# Reshaping a nanobody's loops against a DUF3781 protein

Our target is a DUF3781 domain-containing protein from a Hyphomicrobiales bacterium: MDKQYLVIEDTKKLIAANFTNTEMGLVRIAKNLNLQEMDESEIVRHCHKIILSTPISKIKVRGKNYYLYSHEYLAVLTINRSSLGIITAKPYL

Our starting binder is this nanobody: EVQLLESGGGLVQPGGSLRLSCAASGRLSSNYKMAWFRQAPGKERELVSEITQFGYTNYADSVKGRFTISRDNSKNTLYLQMNSLKPEDTAVYYCNARSLFLDGGTDYWGQGTLVTVSS

Here is the predicted structure of the unmutated complex.
Amino acid sequence: MDKQYLVIEDTKKLIAANFTNTEMGLVRIAKNLNLQEMDESEIVRHCHKIILSTPISKIKVRGKNYYLYSHEYLAVLTINRSSLGIITAKPYL
Amino acid sequence: EVQLLESGGGLVQPGGSLRLSCAASGRLSSNYKMAWFRQAPGKERELVSEITQFGYTNYADSVKGRFTISRDNSKNTLYLQMNSLKPEDTAVYYCNARSLFLDGGTDYWGQGTLVTVSS
């Protein structure tokens, strides 16, 4: 196992602990994932669960972003690598 | 608005223990960290420990193994258990709450509580 997988595992832990949000980002996540009945706190917790449940083999680095492909939650999170901000989420099969 | 009120400071001998509490009132954001900072006379304020709403913690190297941060979400209260206290732990300890929303949010600070570790 090369050093990149170890960094990704550590990065996943840092994302789970330190991710940030915007109000518009949470509104978009709720709309895209059909979570409009959840309040803000519930959506934030849902994002946390998606991050924790995504295996590192399903975390892709492309440009400025991480892409977390969650089969368990049928969602892809897009996370800015420098701010750890969750930019958006969308359905994923 | 969030108001933070610290308690539990005092005078203690080296090797002793204290437990700090910080009661938060008002509405915290949906994503936040809480923290303890300290400032000794003539020094810069420094992070002692922090905890996220999900329970992930960090500690300054100088306090690892001696201090434990914890949070009671039902009482909206932050704690710092300080064991094996040393004279260099003498400082005013401040409670802090901050939002993890990039497009808003305000840092809130308590008034501070003095901890003196002296023979």
């Amino acid at each position: 196992m090369d050093k990149q997988y170890l960094v990704i595992e550590d990065t996943k832990k840092l994302i789970a602990a330190n991710f940030t949000n915007t109000e518009m980002g949470l509104v978009r996540i709720a709309k895209n994932l059909n979570l409009q009945e959840m309040d803000e706190s519930e959506i934030v917790r849902h994002c946390h669960k998606i991050i924790l449940s995504t295996p590192i083999s399903k975390i892709k680095v492309r440009g400025k972003n991480y892409y977390l492909y969650s089969h368990e939650y049928l969602a892809v999170l897009t996370i800015n690598r420098s701010s750890l901000g969750i930019i958006t989420a969308k359905p994923y099969l | 608005e969030v108001q933070l009120l610290e308690s539990g400071g005092g005078l203690v001998q080296p090797g002793g223990s204290l437990r700090l509490s910080c009661a938060a009132s008002g509405r915290l954001s949906s994503n936040y960290k809480m923290a303890w900072f300290r400032q000794a006379p003539g020094k810069e304020r420094e992070l002692v420990s922090e905890i996220t709403q999900f329970g992930y913690t960090n500690y300054a190297d100088s306090v690892k193994g001696r201090f434990t941060i914890s949070r009671d979400n039902s009482k909206n209260t932050l704690y710092l258990q300080m064991n094996s206290l040393k004279p260099e732990d003498t400082a005013v300890y401040y409670c802090n709450a901050r939002s993890l929303f990039l497009d808003g949010g305000t840092d809130y600070w308590g008034q501070g509580t003095l901890v003196t570790v002296s023979s």

The site centres on a target loop, Phe19 through Thr22, with Ala17, Glu23 and Leu26 nearby. Alongside runs a helix carrying Glu40, Ser41, Val44, Arg45 and His48. Every structure and outcome here comes from computation, not experiment.

Numbering is sequential along each chain, with no antibody scheme. The residues we replace are always the binder's, and their contact partners are the target's. Each candidate is built from and compared with the reference, our best design so far.

## Serine 30 to aspartate, phenylalanine 54 to tyrosine

In CDR1, Ser30 hydrogen-bonds to the target's Glu40. In CDR2, Phe54 nestles against the target's Phe19, Val44, Arg45 and His48.

According to the prediction, these replacements make the binder far worse at holding the target. No reliable arrangement emerges. Aspartate may repel Glu40, or tyrosine's hydroxyl may crowd a snug site.

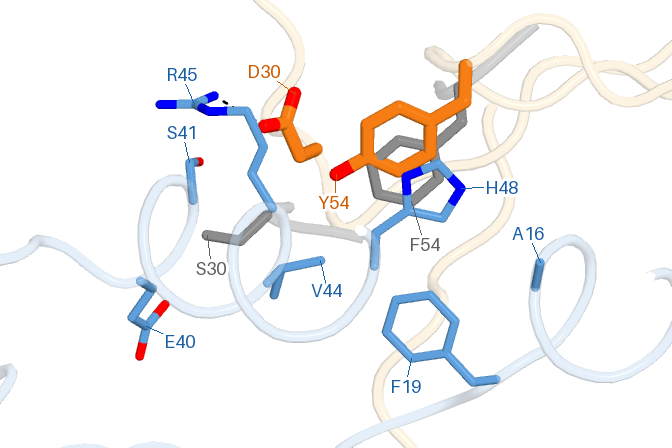
Serine 30 to aspartate and phenylalanine 54 to tyrosine near Glu40, Phe19 and Val44, with old side chains gray, new ones orange and target residues blue. Dashes in these pictures mark polar contacts in a single prediction; the discussion ignores those that don't recur across predictions.

## Serine 30 to arginine, asparagine 31 to arginine, aspartate 103 to asparagine

Beside Ser30 and its Glu40 bond, Asn31 touches Val44 and hydrogen-bonds to Asn21 and Phe19's backbone. In CDR3, Asp103 meets Thr22 and bonds to Glu23's backbone.

Should we make these replacements, predicted recognition deteriorates sharply. The binder's position becomes uncertain, perhaps because long arginines cannot reproduce close-range hydrogen bonds.

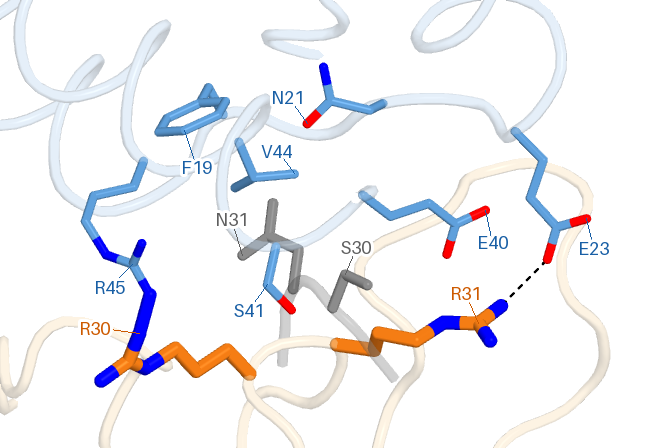
Serine 30 and asparagine 31 to arginine, near Phe19, Asn21 and Glu40.

## Serine 30 to arginine, phenylalanine 54 to threonine, leucine 100 to glutamine

Ser30 and Phe54 both face the target helix. Leu100 rests against Thr20, and its backbone hydrogen-bonds to that of Asn21.

When these replacements enter the reference, modelled binding is greatly weakened, with no dependable docking. Making two hydrophobic side chains polar plausibly sacrifices buried surface.

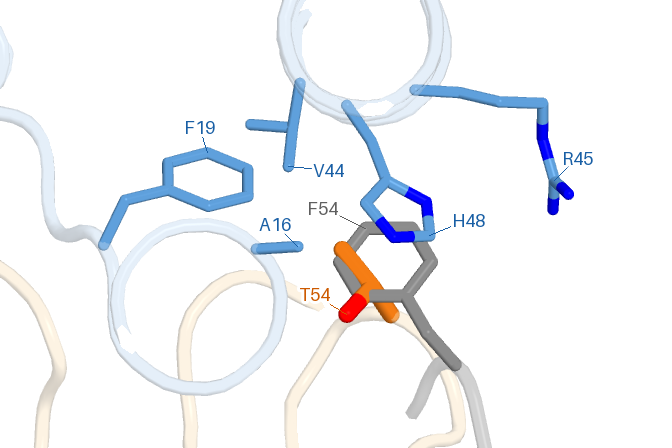
Phenylalanine 54 to threonine, near Phe19, Val44, Arg45 and His48.

## Tyrosine 56 to phenylalanine, leucine 100 to isoleucine

Tyr56 leans on the target's Ala17, and Leu100 on Thr20.

This candidate falls far short of the reference in the prediction, and its placement is unresolved. The replacements look mild, and the starting contacts don't explain so large a drop.

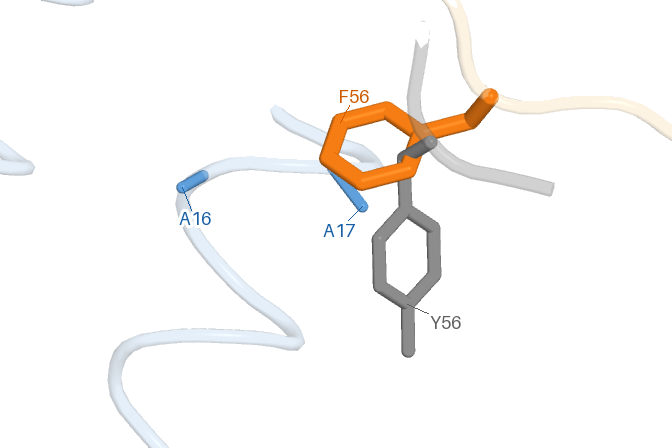
Tyrosine 56 to phenylalanine, beside Ala16 and Ala17.

## Phenylalanine 54 to leucine, aspartate 103 to asparagine

Phe54 spans the target's Phe19 and the adjacent helix, while Asp103 bonds to Glu23's backbone.

The model makes this binder much worse at holding the target and cannot position it reliably. Leucine stays hydrophobic but may not fill the ring's space; asparagine may also cost something.

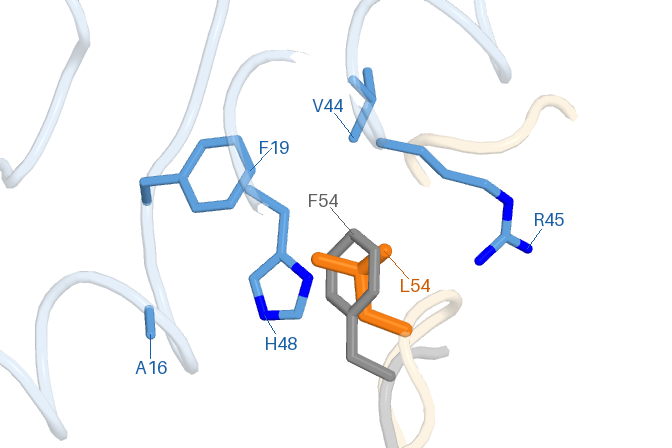
Phenylalanine 54 to leucine, near Phe19, Val44 and His48.

## Asparagine 31 to aspartate, phenylalanine 54 to tyrosine, leucine 100 to isoleucine

These residues all meet the target loop: Asn31 at Phe19 and Asn21, Phe54 at Phe19, and Leu100 at Thr20 and Asn21.

Should all three change, recognition is expected to deteriorate badly. No trustworthy complex results. One possible cause is that aspartate, unlike asparagine, has no side-chain hydrogen to donate.

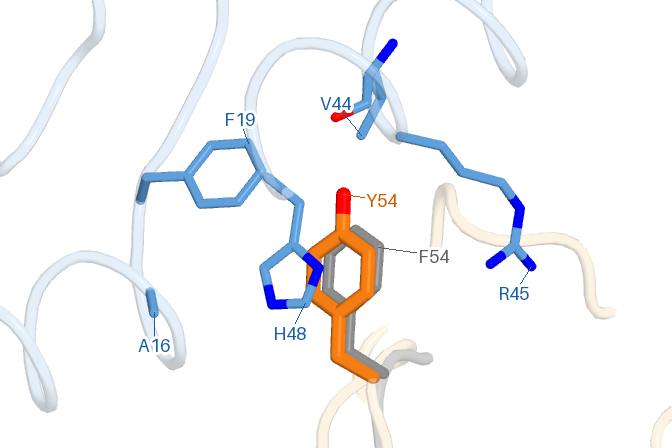
Phenylalanine 54 to tyrosine, laid onto the reference pose near Phe19, Val44 and His48.

## Serine 30 to aspartate, phenylalanine 54 to valine, leucine 100 to phenylalanine

Ser30 bonds to Glu40, Phe54 covers Val44 and its neighbours, and Leu100 touches Thr20.

With these replacements, computed binding is severely weakened and the orientation is unclear. A ring added at 100 apparently cannot offset the ring lost at 54 and an acid near Glu40, and may itself fit poorly.

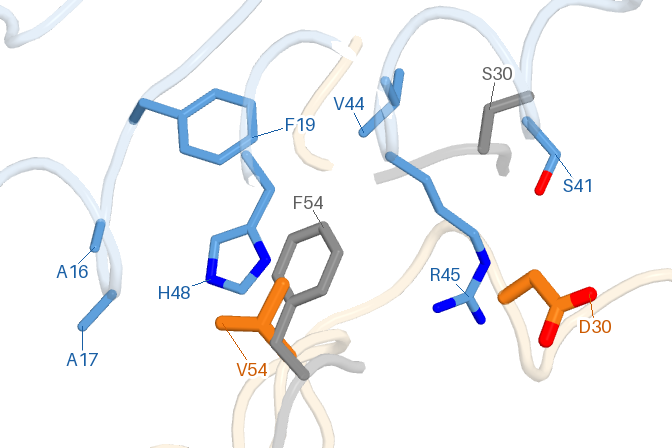
Serine 30 to aspartate and phenylalanine 54 to valine, laid onto the reference pose near Phe19, Ser41 and Val44.

## Serine 30 to arginine, phenylalanine 101 to tyrosine, aspartate 103 to asparagine

Phe101 lies across the target's Asn21, Thr22, Glu23 and Leu26. Ser30 bonds to Glu40, and Asp103 to Glu23's backbone.

This candidate is predicted to underperform the reference by a wide margin. Arg30 forms a salt bridge with Glu40, but Tyr101 retains only Asn21, and Asn103 touches Thr22 without the backbone bond. The new charge pair seemingly cannot repay CDR3's losses.

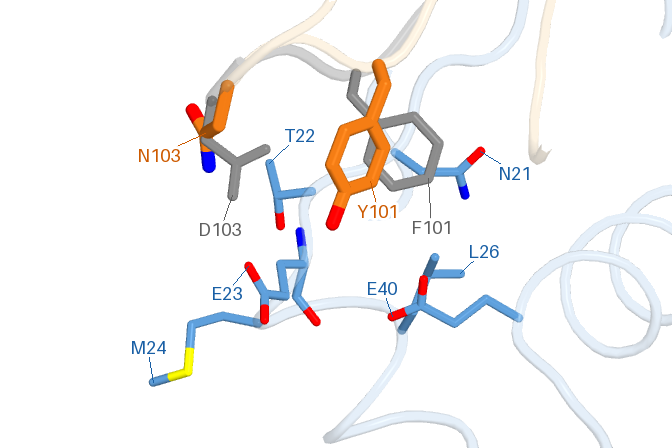
Phenylalanine 101 to tyrosine and aspartate 103 to asparagine, near Asn21, Thr22, Glu23 and Leu26.

## Phenylalanine 54 to glutamate, tyrosine 56 to asparagine

These CDR2 rings cover neighbouring target surfaces, Phe54 around Phe19 and Val44, and Tyr56 at Ala17.

According to the prediction, the binder becomes far worse at holding the target, with no settled position. Glutamate could in principle pair with Arg45, but losing both rings probably costs more.

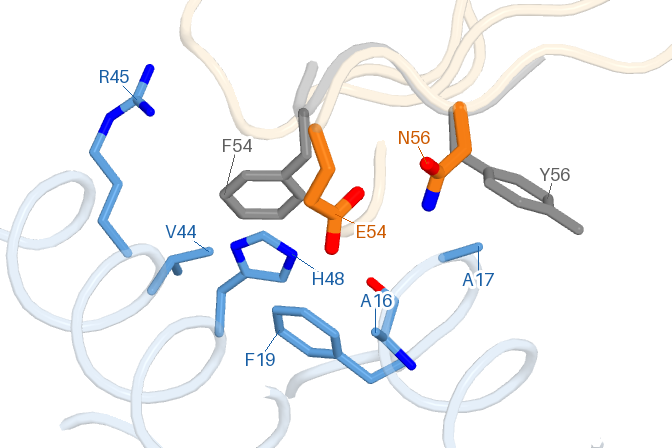
Phenylalanine 54 to glutamate and tyrosine 56 to asparagine, laid onto the reference pose near Ala17, Phe19 and Arg45.

## Lysine 33 to arginine, phenylalanine 101 to isoleucine

Lys33 hydrogen-bonds to the target's Asn18, and Phe101 reaches from Asn21 to Leu26.

Should we make this pair, predicted recognition improves, so both replacements carry forward into a new reference. Arg33 has no persistent target partner, Ile101 keeps Asn21 and Thr22, and Asp103 now also rests against Glu23. A more compact residue at 101 may let CDR3 settle closer, though we cannot separate the two effects.

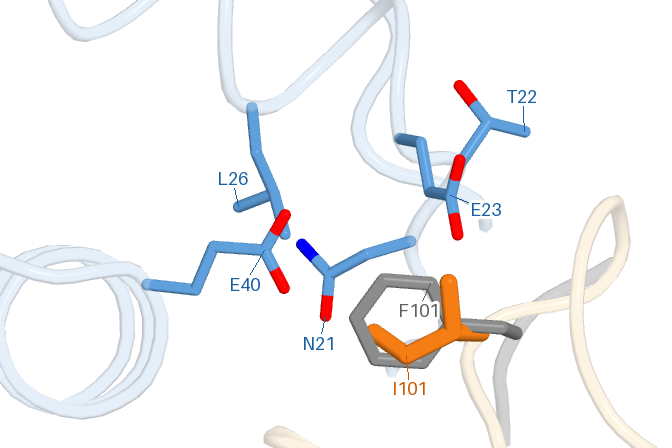
Phenylalanine 101 to isoleucine, near Asn21, Thr22, Glu23 and Leu26.

## Threonine 52 to aspartate, isoleucine 101 to valine, leucine 102 to phenylalanine

Thr52 only grazes Ala17, and Ile101 meets Asn21 and Thr22. Leu102 touches Thr20 and shares a backbone hydrogen bond with Asn21.

Introduced into the reference, these replacements greatly weaken modelled binding and leave the docking uncertain. Valine may be too short, phenylalanine too bulky, or aspartate's charge unwelcome.

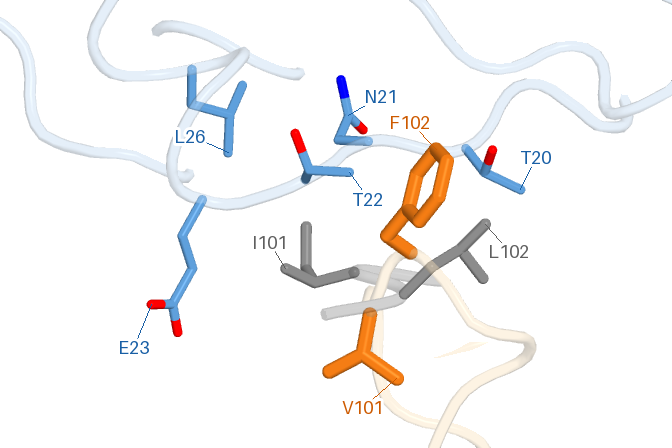
Isoleucine 101 to valine and leucine 102 to phenylalanine, laid onto the reference pose along Thr20, Asn21 and Thr22.

## Threonine 52 to arginine, isoleucine 101 to tyrosine, aspartate 103 to glutamate

Thr52 skims Ala17, and Ile101 sits against Asn21 and Thr22. Asp103 bonds to Glu23's backbone despite their like charges.

The computation puts this candidate far behind the reference, without a credible arrangement. All three side chains grow, so crowding is a reasonable guess.

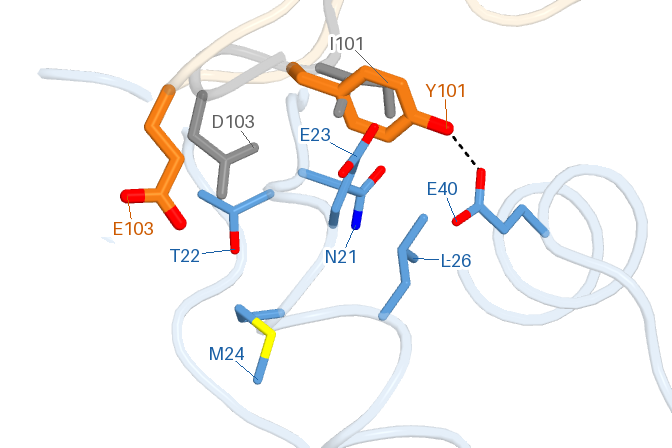
Isoleucine 101 to tyrosine and aspartate 103 to glutamate, near Thr22, Glu23 and Leu26.

## Leucine 102 to proline, aspartate 103 to glutamate

Leu102 and Asp103 hydrogen-bond to the target's backbone at Asn21 and Glu23, respectively.

These replacements are predicted to make the binder much worse at holding the target, and no clear complex emerges. Proline lacks the backbone hydrogen and restricts the loop's shape, so it may break the pairing with Asn21. Glutamate may overreach.

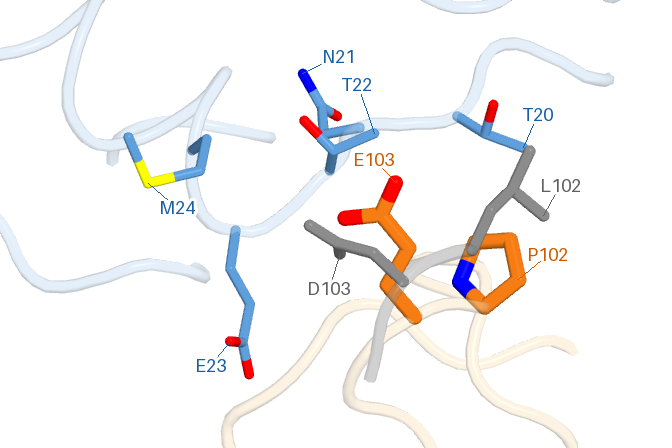
Leucine 102 to proline and aspartate 103 to glutamate, along Thr20 through Met24.

## Serine 30 to glycine, leucine 100 to isoleucine, aspartate 103 to phenylalanine

In this reference, Ser30 touches Ser41 as well as Glu40. Leu100 holds Thr20 and Asn21, and Asp103 holds Thr22 and Glu23.

Should these change, expected recognition deteriorates steeply. Gly30 merely brushes Ser41, Ile100 brushes Thr20 and Asn21, and Phe103 brushes Thr22. Asn31 loses Asn21 and Val44, and Ile101 loses Asn21. Removing hydrogen-bonding anchors may loosen both loops.

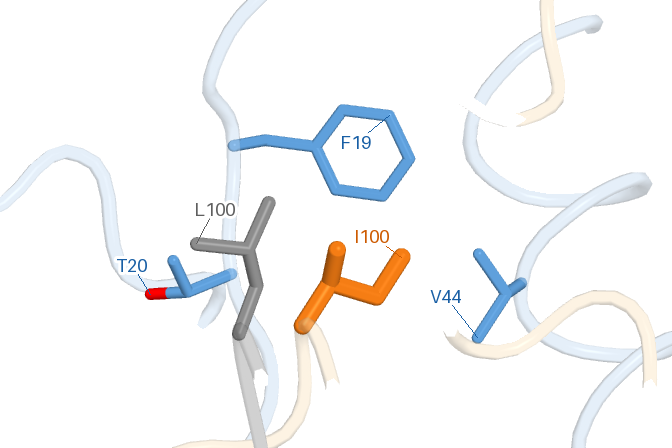
Leucine 100 to isoleucine, near Phe19, Thr20 and Val44.

## Threonine 52 to asparagine, leucine 102 to isoleucine, glycine 104 to arginine

Thr52 and Gly104 make only glancing contact, with Ala17 and Glu23 respectively. Leu102 meets Thr20 and Asn21's backbone.

When these replacements enter the reference, predicted binding improves, and we carry all three forward. Asn52 hydrogen-bonds to Ala17's backbone. Ile102 keeps leucine's contacts and adds Thr22. Arg104 lies against Glu23 and forms salt bridges with it and Glu40. Elsewhere, Ser30 gains a hydrogen bond to Ser41, and Ile101 reaches Leu26.

The likely lesson is that underused positions can add complementary chemistry while the anchors stay put, though no single replacement can claim the credit.

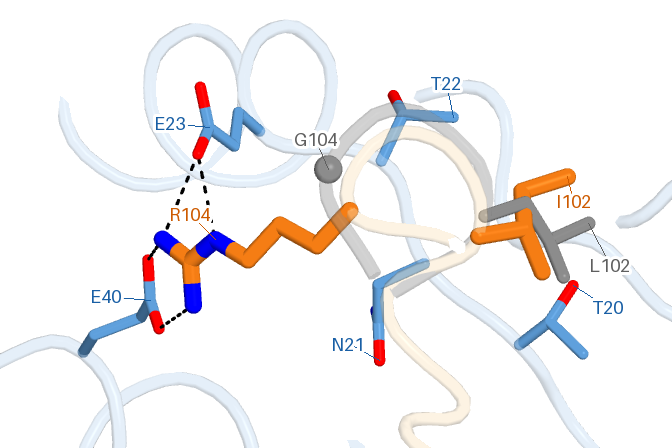
Leucine 102 to isoleucine and glycine 104 to arginine, near Thr20, Thr22, Glu23 and Glu40.

## Serine 30 to asparagine, asparagine 31 to histidine, leucine 100 to phenylalanine

Ser30 now bonds to Glu40 and Ser41, Asn31 bonds to Phe19 and Asn21, and Leu100 rests on Thr20.

This candidate substantially underperforms the reference in the model. Asn30 and His31 lose the hydrogen bonds and only skim the helix. Phe100 keeps its backbone bond but trades Thr20 for Ser41 and Val44. Ile101 swaps Asn21 for Glu40, and Asp103 no longer rests against Glu23. The larger side chains appear to displace both loops.

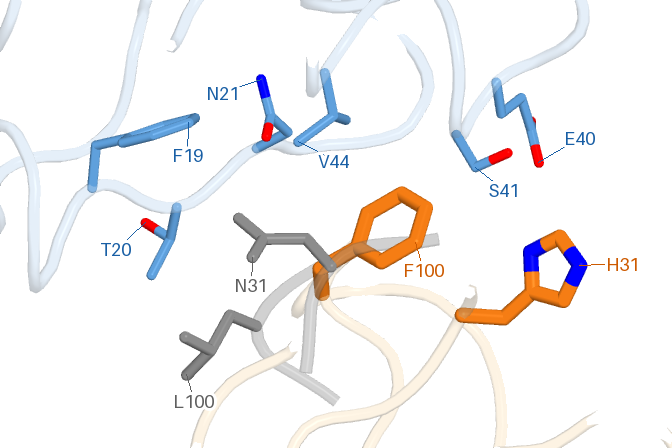
Asparagine 31 to histidine and leucine 100 to phenylalanine, near Thr20, Asn21, Ser41 and Val44.

## Asparagine 52 to glycine, phenylalanine 54 to tryptophan, arginine 104 to glycine

Asn52 bonds to Ala17's backbone, Phe54 spans Phe19 and the helix, and Arg104 bridges Glu23 and Glu40.

According to the prediction, this binder is far worse at holding the target. Gly52 has no lasting contact, and Gly104 scarcely reaches Glu23. Trp54 keeps Phe19, Val44 and His48 but loses Arg45. The missing polar links probably matter, although tryptophan may contribute.

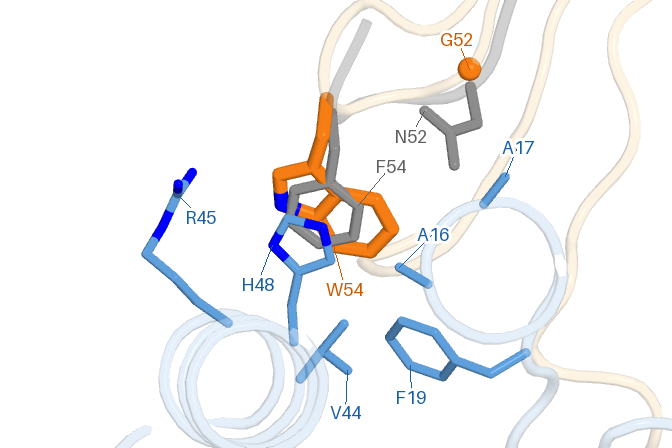
Asparagine 52 to glycine and phenylalanine 54 to tryptophan, near Ala17, Phe19 and Arg45.

## What this target wants

Our best design carries lysine 33 to arginine, threonine 52 to asparagine, phenylalanine 101 to isoleucine, leucine 102 to isoleucine and glycine 104 to arginine. It is predicted to bind far better than the start, with a confidently modelled interface.

Its sequence is: EVQLLESGGGLVQPGGSLRLSCAASGRLSSNYRMAWFRQAPGKERELVSEINQFGYTNYADSVKGRFTISRDNSKNTLYLQMNSLKPEDTAVYYCNARSLIIDRGTDYWGQGTLVTVSS

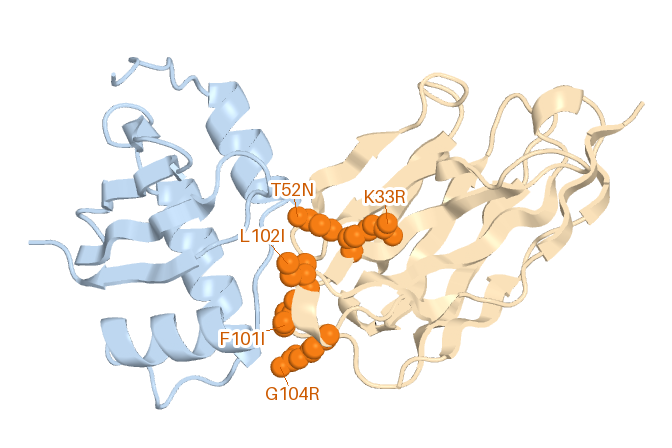
The final complex, with the target pale blue, the binder pale orange and side chains that differ from the start as orange spheres.

The predictions favor a CDR3 that follows the target's Thr20 through Glu23. Leu100, Ile101 and Ile102 supply medium-sized aliphatic side chains, with 100 and 102 bonding backbone to backbone with Asn21. Asp103 holds Glu23's backbone, and Arg104 offers positive charge to Glu23 and Glu40.

In CDR1, they favor small hydrogen-bonding residues: Ser30 for Glu40 and Ser41, and Asn31 for Phe19 and Asn21. In CDR2, they favor Asn52's neutral amide beside Ala17, Phe54's plain ring between Phe19 and the helix, and Tyr56, which in this design touches Ala16 and Ala17 and hydrogen-bonds to His48.

They argue against charge or bulk at 30 and 31, replacing Phe54 or Asp103, and rings or proline in positions 100 to 102. Even leucine 100 to isoleucine appears only in poorly rated candidates. Because replacements always come in groups, these preferences remain inferences about each position.